Mutating a nanobody against an AlpA family transcriptional regulator

The target was an AlpA family transcriptional regulator from Pseudomonadota, possibly a single domain of it, and the binder was a 117-residue nanobody. All structures and binding effects described here were computed, not measured.

Target sequence: MIEDRYIRIKELAVMLSIGKSTIYRLVQENKFPKQIKLTERTAVWRLSVINAWVTEKENIQTVRNPQL

Starting nanobody: EVQLVESGGGLVQPGGSLRLSCVGSGRTSNLGVMGWYRQAPGQEPEFLARILGDDTTTYADSVKGRFTISRDLAKSTVYLQMDYLKPEDTAVYYCNALDVETLETAWGQGTQVTVSS

This is the structural model for those sequences.
């Protein structure tokens, strides 16, 4: 299993190659996993949640394997 | 849009190795989140490995320790090094890319890997 860890917004933005404001906009639009607020100013995500979300968005079922 | 082409598949004996390549072309700015899946006939597609924009990697338990994902950004290429191959690794292997901002995905056409004695 993947070792899980918490990721703060700055690292997440680099990890996903998008801006911090884009992440928060996607959260507000219910298009990205909601953060966990550890404090009023500290928002984190779990790496496992991010990986699950990416897999969901890769939309593997609708691709239907182009070779078949 | 981005186009992905896999290569490097073939026939290999059990215990052997192969390195797959996935070359991106077109709008390569969408190559920040990339990965590999495989599918054997009659089975669901299986996630294998993912590499993120900061080179964080994730592997399925079934291949951890045997497969290694890596990337050469200058060549717009992602690799899957597969070692200690087993007959159950026989499948068509696909690379993909996800643009997190637009939620657009791209998939290659696949490359066949056959592990048989």
């Amino acid at each position: 299993m993947i070792e899980d860890r918490y990721i703060r917004i700055k690292e997440l933005a680099v990890m996903l190659s998008i801006g911090k404001s884009t992440i928060y906009r996607l959260v507000q639009e219910n298009k990205f996993p909601k953060q966990i607020k550890l404090t009023e100013r500290t928002a984190v995500w779990r790496l496992s949640v991010i990986n699950a979300w990416v897999t969901e968005k890769e939309n593997i079922q609708t691709v239907r394997n182009p070779q078949l | 849009e981005v186009q992905l082409v896999e290569s490097g598949g073939g026939l290999v004996q059990p215990g052997g190795s192969l390195r797959l390549s996935c070359v991106g072309s077109g709008r390569t700015s969408n190559l920040g989140v990339m990965g590999w899946y495989r599918q054997a006939p009659g089975q669901e597609p299986e996630f294998l490995a993912r590499i993120l924009g900061d080179d964080t990697t994730t592997y399925a338990d079934s291949v951890k320790g045997r497969f290694t994902i890596s990337r050469d950004l200058a060549k717009s290429t992602v690799y899957l090094q597969m070692d200690y191959l087993k007959p159950e690794d026989t499948a068509v292997y696909y690379c993909n890319a996800l643009d997190v901002e637009t939620l657009e995905t791209a998939w290659g056409q696949g490359t066949q890997v056959t592990v048989s004695s």

The site comprised helices and adjoining loops, with hydrophobic target residues such as M15, L16, W53 and V54 alongside the polar N51, K57 and E58. The nanobody met it mainly through CDR2, CDR3 and the framework. Residues are numbered sequentially along each chain, not by an antibody scheme. Each candidate was built from and compared with the parent sequence, meaning the best design up to that point.

1. The Y59S/L98Y variant was predicted to lose affinity. In CDR3, L98 had rested against target V54 and K57; tyrosine also reached W53 and E58, but binder N96 stopped packing against target E58. In CDR2, serine gave up a marginal contact with target I2. Touching more of the target did not bring a better result.

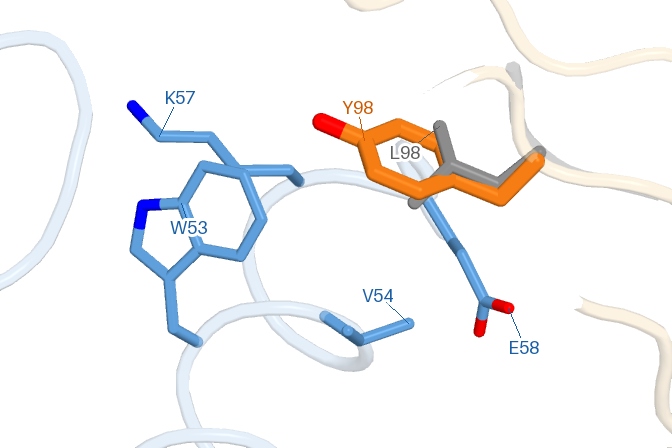
L98Y beside target W53, V54, K57 and E58, with the old side chain gray, the new one orange and target residues blue. Here and below, any dashes link polar atoms that lie close in one sampled model; the discussion ignores those that don't recur across predictions.

2. The T56K/Y59L variant engaged the target, by prediction, far less strongly than the parent did, and no reliable complex emerged. T56 in CDR2 had lain against target M15, where a long, charged lysine may have fitted poorly. However, this candidate also removed Y59, as the previous one had.

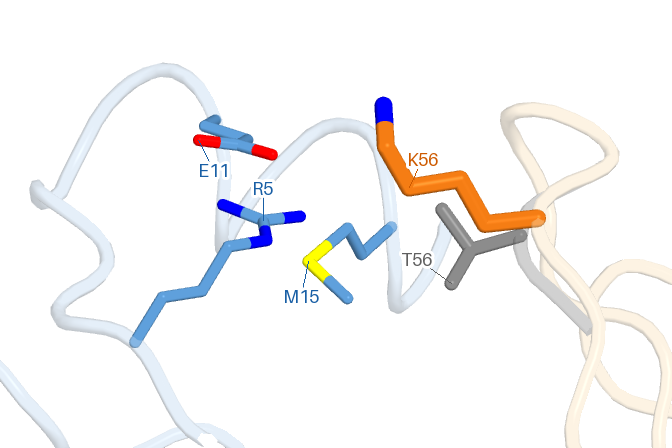
T56K with target R5, E11 and M15.

3. With L98K/T105N included, the binder was expected to underperform the parent by a wide margin. Its placement was too uncertain to assign contacts. Both mutations lay in CDR3, where L98 had touched target V54 and K57, and T105 target E58. Lysine plausibly sacrificed hydrophobic packing while bringing a positive charge near target K57.

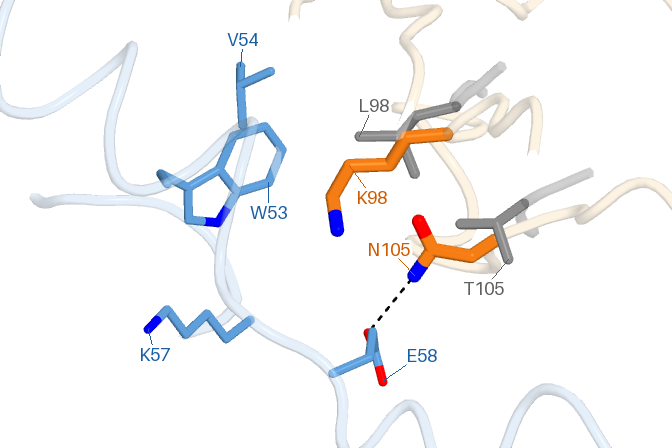
L98K and T105N with target W53, V54, K57 and E58.

4. In predicted binding, T58D/L103N left the binder on par with the parent, which was retained. Aspartate at CDR2 position 58 still touched target N51, but lost threonine's hydrogen bond to it and its contact with target I2. In CDR3, asparagine met target K57 where leucine had met W53. A new contact between binder V33 and target L16 may have offset the losses.

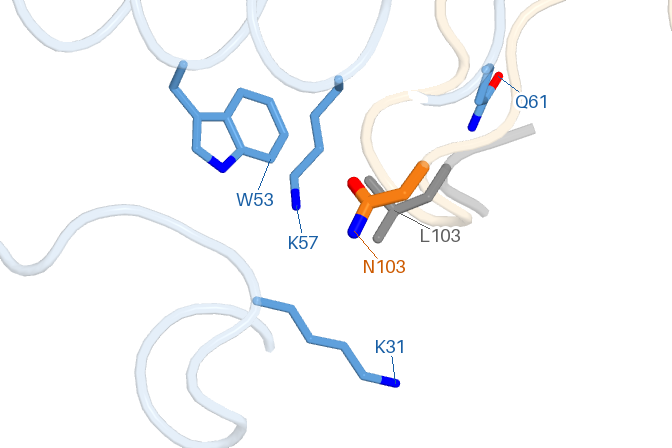
L103N with target K31, W53, K57 and Q61.

5. The T58N/L103F variant lost affinity in the calculations. Like aspartate, asparagine at 58 kept only a packing contact with target N51. Phenylalanine stayed against target W53 and added K31, but framework W107 came away from target E58. Since the other contact changes resembled those of the previous candidate, the larger ring may have been responsible.

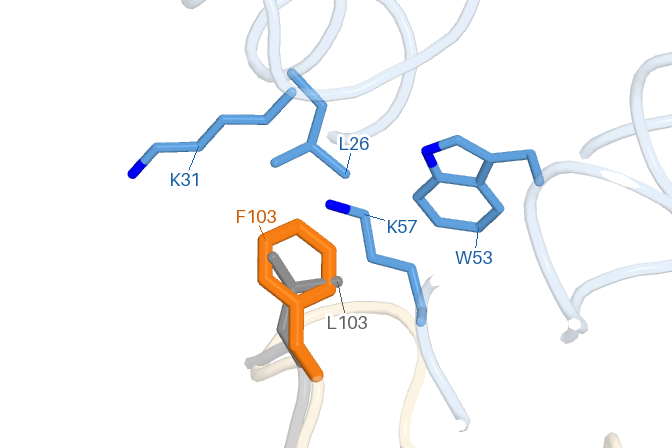
L103F with target L26, K31, W53 and K57.

6. The T58L/T105K variant was predicted to engage the target more strongly than the parent did, and it became the new parent. Leucine gave up the hydrogen bond to target N51 but lay against I2, L47 and N51, a largely hydrophobic patch suited to its branched side chain. Lysine, like threonine, touched target E58, with no salt bridge evident. Neither mutation could be credited alone.

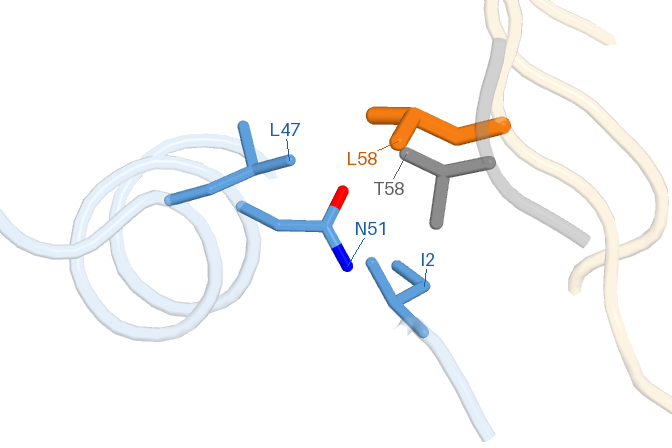
T58L with target I2, L47 and N51.

7. Carrying G32L/V100L, the binder was expected to fall far behind the parent. In CDR1, G32 had only grazed target S17, whereas leucine pressed against it. At CDR3 position 100, leucine kept valine's partners, target L16 and W53. Binder E101 lost the salt bridge it made to target R25 in the parent, suggesting that the added bulk displaced the loop.

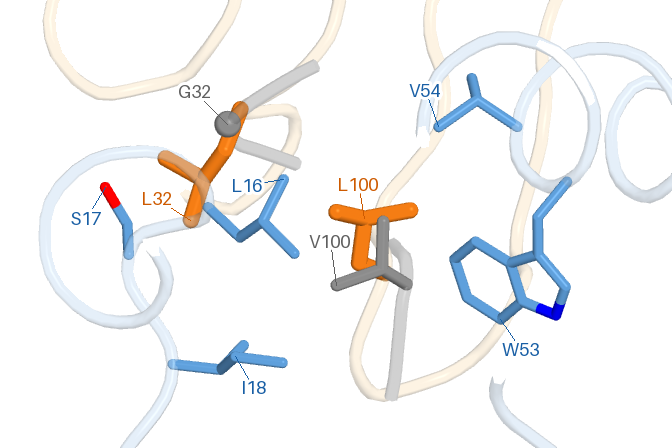
V100L and G32L with target L16, S17, I18, W53 and V54.

8. For binding, G53W/L103G presumably made the nanobody far inferior to the parent, and no dependable binding mode was found. G53 in CDR2 had formed a backbone-to-backbone hydrogen bond with target M15, an approach probably too close to admit tryptophan. Glycine at 103 also removed the side chain that had covered target W53 and K57.

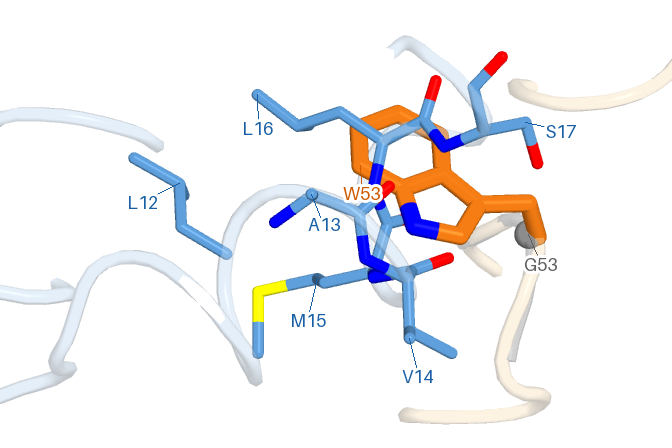
G53W, laid onto the earlier design's pose, with target residues L12 through S17.

9. The L58N/K105R variant suffered a large predicted loss of affinity and could not be placed with confidence. Asparagine removed the leucine that had contacted target I2, L47 and N51. Arginine preserved the positive charge beside target E58, so that charge was evidently not enough to sustain the modelled complex.

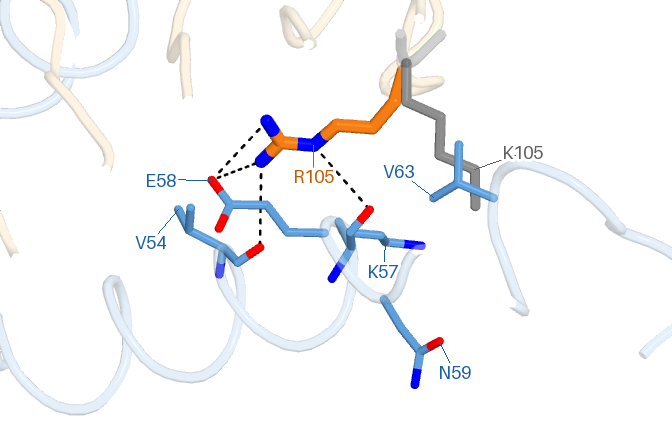
K105R with target V54, K57, E58, N59 and V63.

10. The R50S/E101Y variant was computed to engage the target far less strongly than the parent did, with no trustworthy pose. R50 in CDR2 had hydrogen-bonded to target N51 and T55, lain against V54 and formed a salt bridge with E58, a span that serine could not match. Tyrosine also removed binder E101, which had touched target T22 and paired with R25.

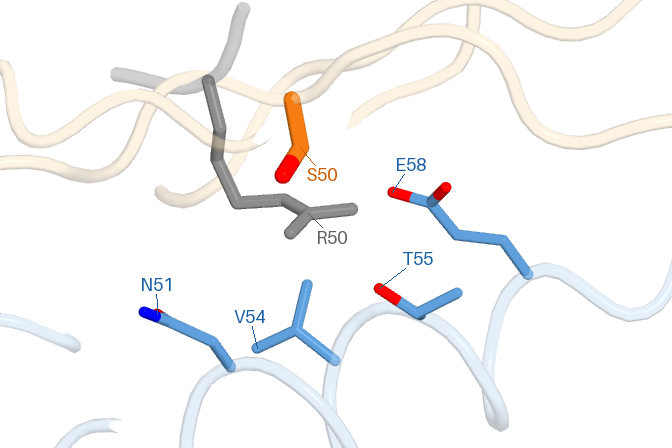
R50S with target N51, V54, T55 and E58.

11. With D54L/L103W, the binder was predicted to perform much worse than the parent. D54 in CDR2 had touched target V14 and M15, close to the like-charged E11; leucine made no lasting contact. Tryptophan retained target W53 and K57 and added a backbone hydrogen bond with Q61. The binder shifted, however, and framework Y37 lost its hydrogen bond to target E58 and its packing against E58 and I60.

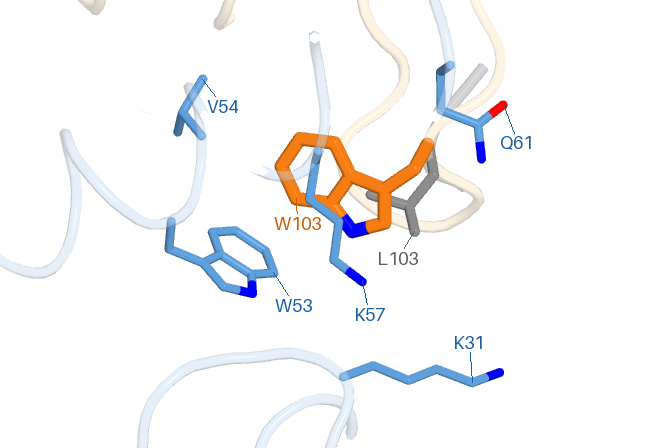
L103W with target K31, W53, V54, K57 and Q61.

12. In modelled binding, V100W/K105Q made the nanobody inferior to the parent. Tryptophan extended beyond target L16 and W53 to I18, L26 and F32, and hydrogen-bonded to the L16 backbone. Glutamine kept target E58 and bonded to the target K57 backbone. Yet the pose moved, separating binder Y37 from target I60 and binder L98 from target V54. Local gains apparently came at the expense of the overall fit.

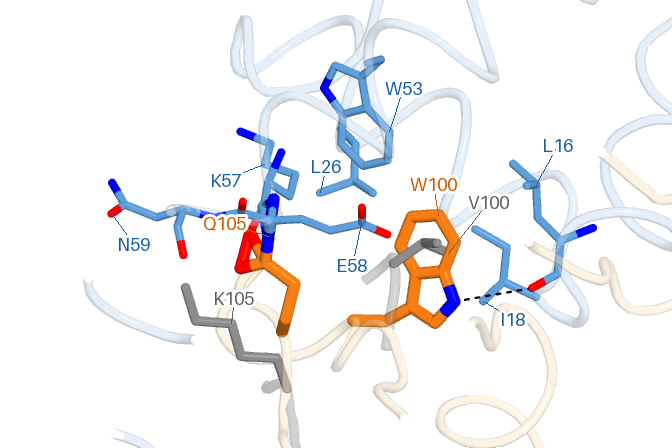
V100W and K105Q with target L16, I18, L26, W53, K57, E58 and N59.

13. The L52F/G53A variant gained predicted affinity and was carried forward as the parent. In CDR2, L52 had touched only target M15, while phenylalanine also reached L16 and L47. Alanine preserved the backbone hydrogen bond with target M15 and added contact with S17. Together they probably filled this mostly hydrophobic surface better, although binder R50 lost its hydrogen bond to target T55.

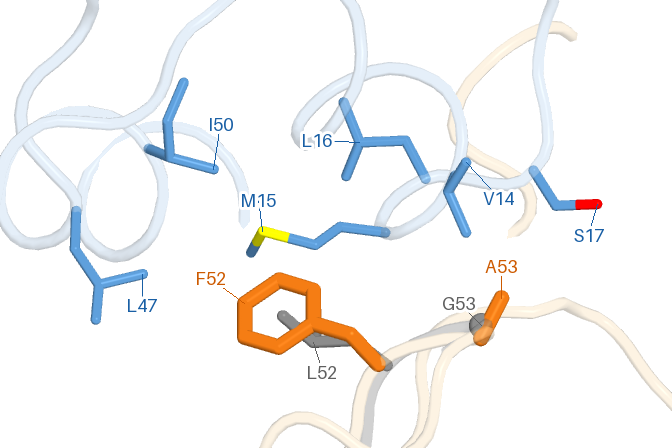
L52F and G53A with target V14, M15, L16, S17, L47 and I50.

14. The L31I/K105V variant engaged the target more strongly in the model than the parent did, and replaced it. CDR1 position 31 made no persistent contact before or after, and valine only brushed target K57 and E58, where lysine had rested on E58. The benefit may have been indirect: binder V33 now met target V54, binder V100 met target I18, and binder R50 recovered its bond to target T55.

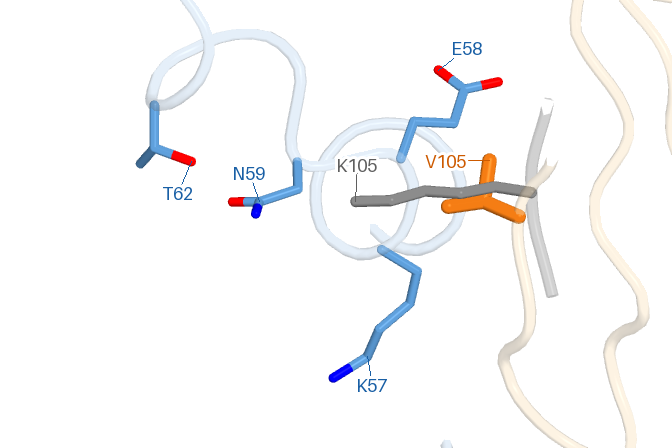
K105V with target K57, E58, N59 and T62.

15. With N30S/L58K included, the binder was expected to track the parent closely, and the parent was kept. In CDR1, serine skimmed target L16 and S17, where asparagine had made no regular contact. Lysine lost target I2 and L47 but retained N51. New contacts from binder F52 to target N51 and V54, and a backbone hydrogen bond between binder S29 and target S17, may have compensated.

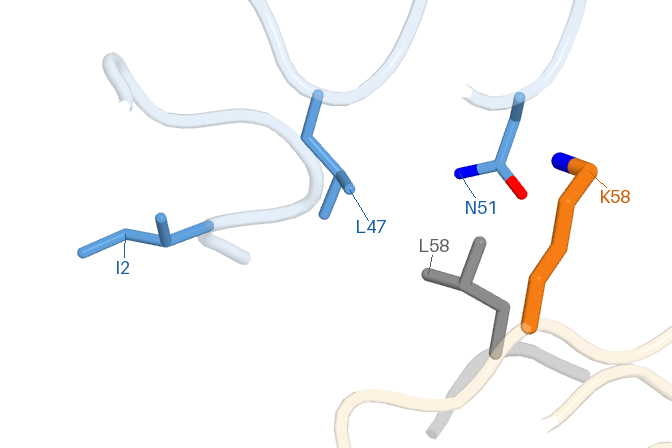
L58K with target I2, L47 and N51.

16. In computed binding, D54N/E101A put the nanobody level with the parent, which again stayed. Asparagine replaced the like-charge encounter with target E11 by a hydrogen bond and still touched M15. Alanine surrendered the salt bridge to target R25 and made only glancing contact with I18 and T22. Either the effects cancelled or both were small.

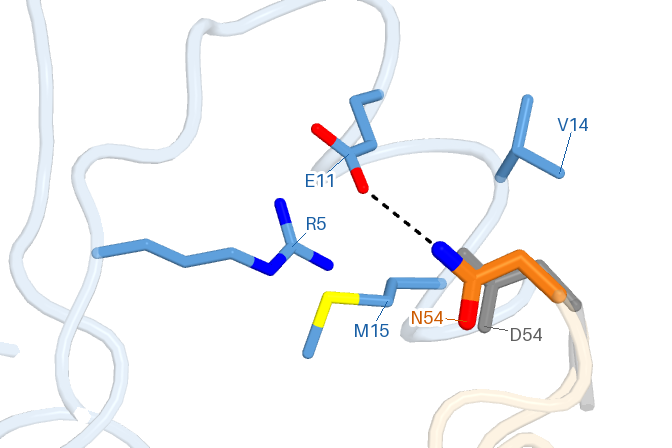
D54N with target R5, E11, V14 and M15.

17. The G32E/D54T variant was predicted to lose much of its affinity and was discarded. Threonine kept contact with target V14 and M15 while removing the charge near E11. Glutamate lay against target S17, where glycine had lightly touched M15, L16 and S17. As with G32L/V100L, binder E101 parted from target R25. That salt bridge had been dispensable in other candidates, so crowding at position 32 was a likelier cause.

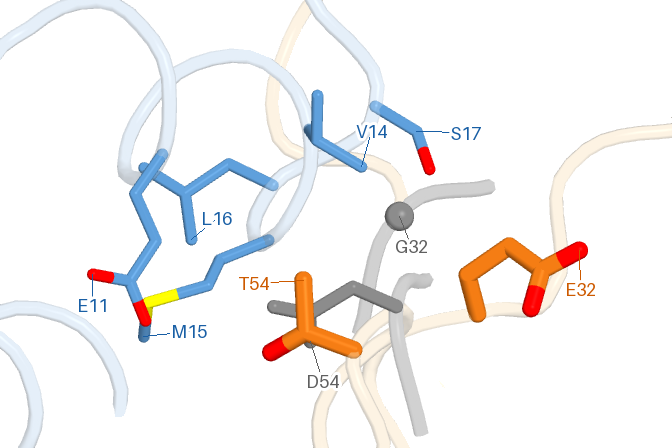
D54T and G32E with target E11, V14, M15, L16 and S17.

The best design was candidate 14, which differed from the start by L31I/L52F/G53A/T58L/T105V. It was predicted to bind far better than the starting nanobody, through a confidently modelled interface.

Final nanobody: EVQLVESGGGLVQPGGSLRLSCVGSGRTSNIGVMGWYRQAPGQEPEFLARIFADDTTLYADSVKGRFTISRDLAKSTVYLQMDYLKPEDTAVYYCNALDVETLEVAWGQGTQVTVSS

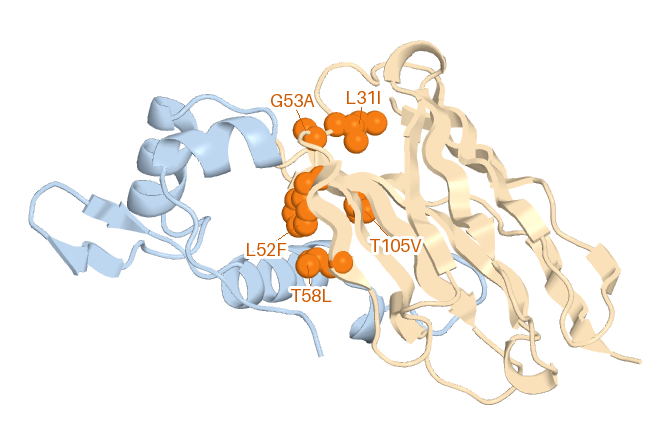
The whole final complex, with the target pale blue, the binder pale orange and side chains that differ from the start as orange spheres.

Because mutations were tested in pairs, preferences at single positions remained inferences. The predictions favored hydrophobic coverage from CDR2: phenylalanine at 52 against target M15 and L16, a small residue at 53 preserving the backbone bond to target M15, and leucine at 58 against target I2, L47 and N51, although lysine was tolerated there. In CDR3, they favored moderate aliphatic side chains at 98, 100 and 103 over target L16, I18, W53, V54 and K57, with valine suitable at 105. The polar core consisted of binder R50, Y37 and N96 converging on target E58. Binder position 54, near target E11, accepted aspartate or asparagine.

The predictions argued against replacing binder R50, Y59 or G32, against tryptophan at 53, and against aromatic residues at 98, 100 or 103. Above all, they favored modest additions that left the binder's overall seating on the target intact.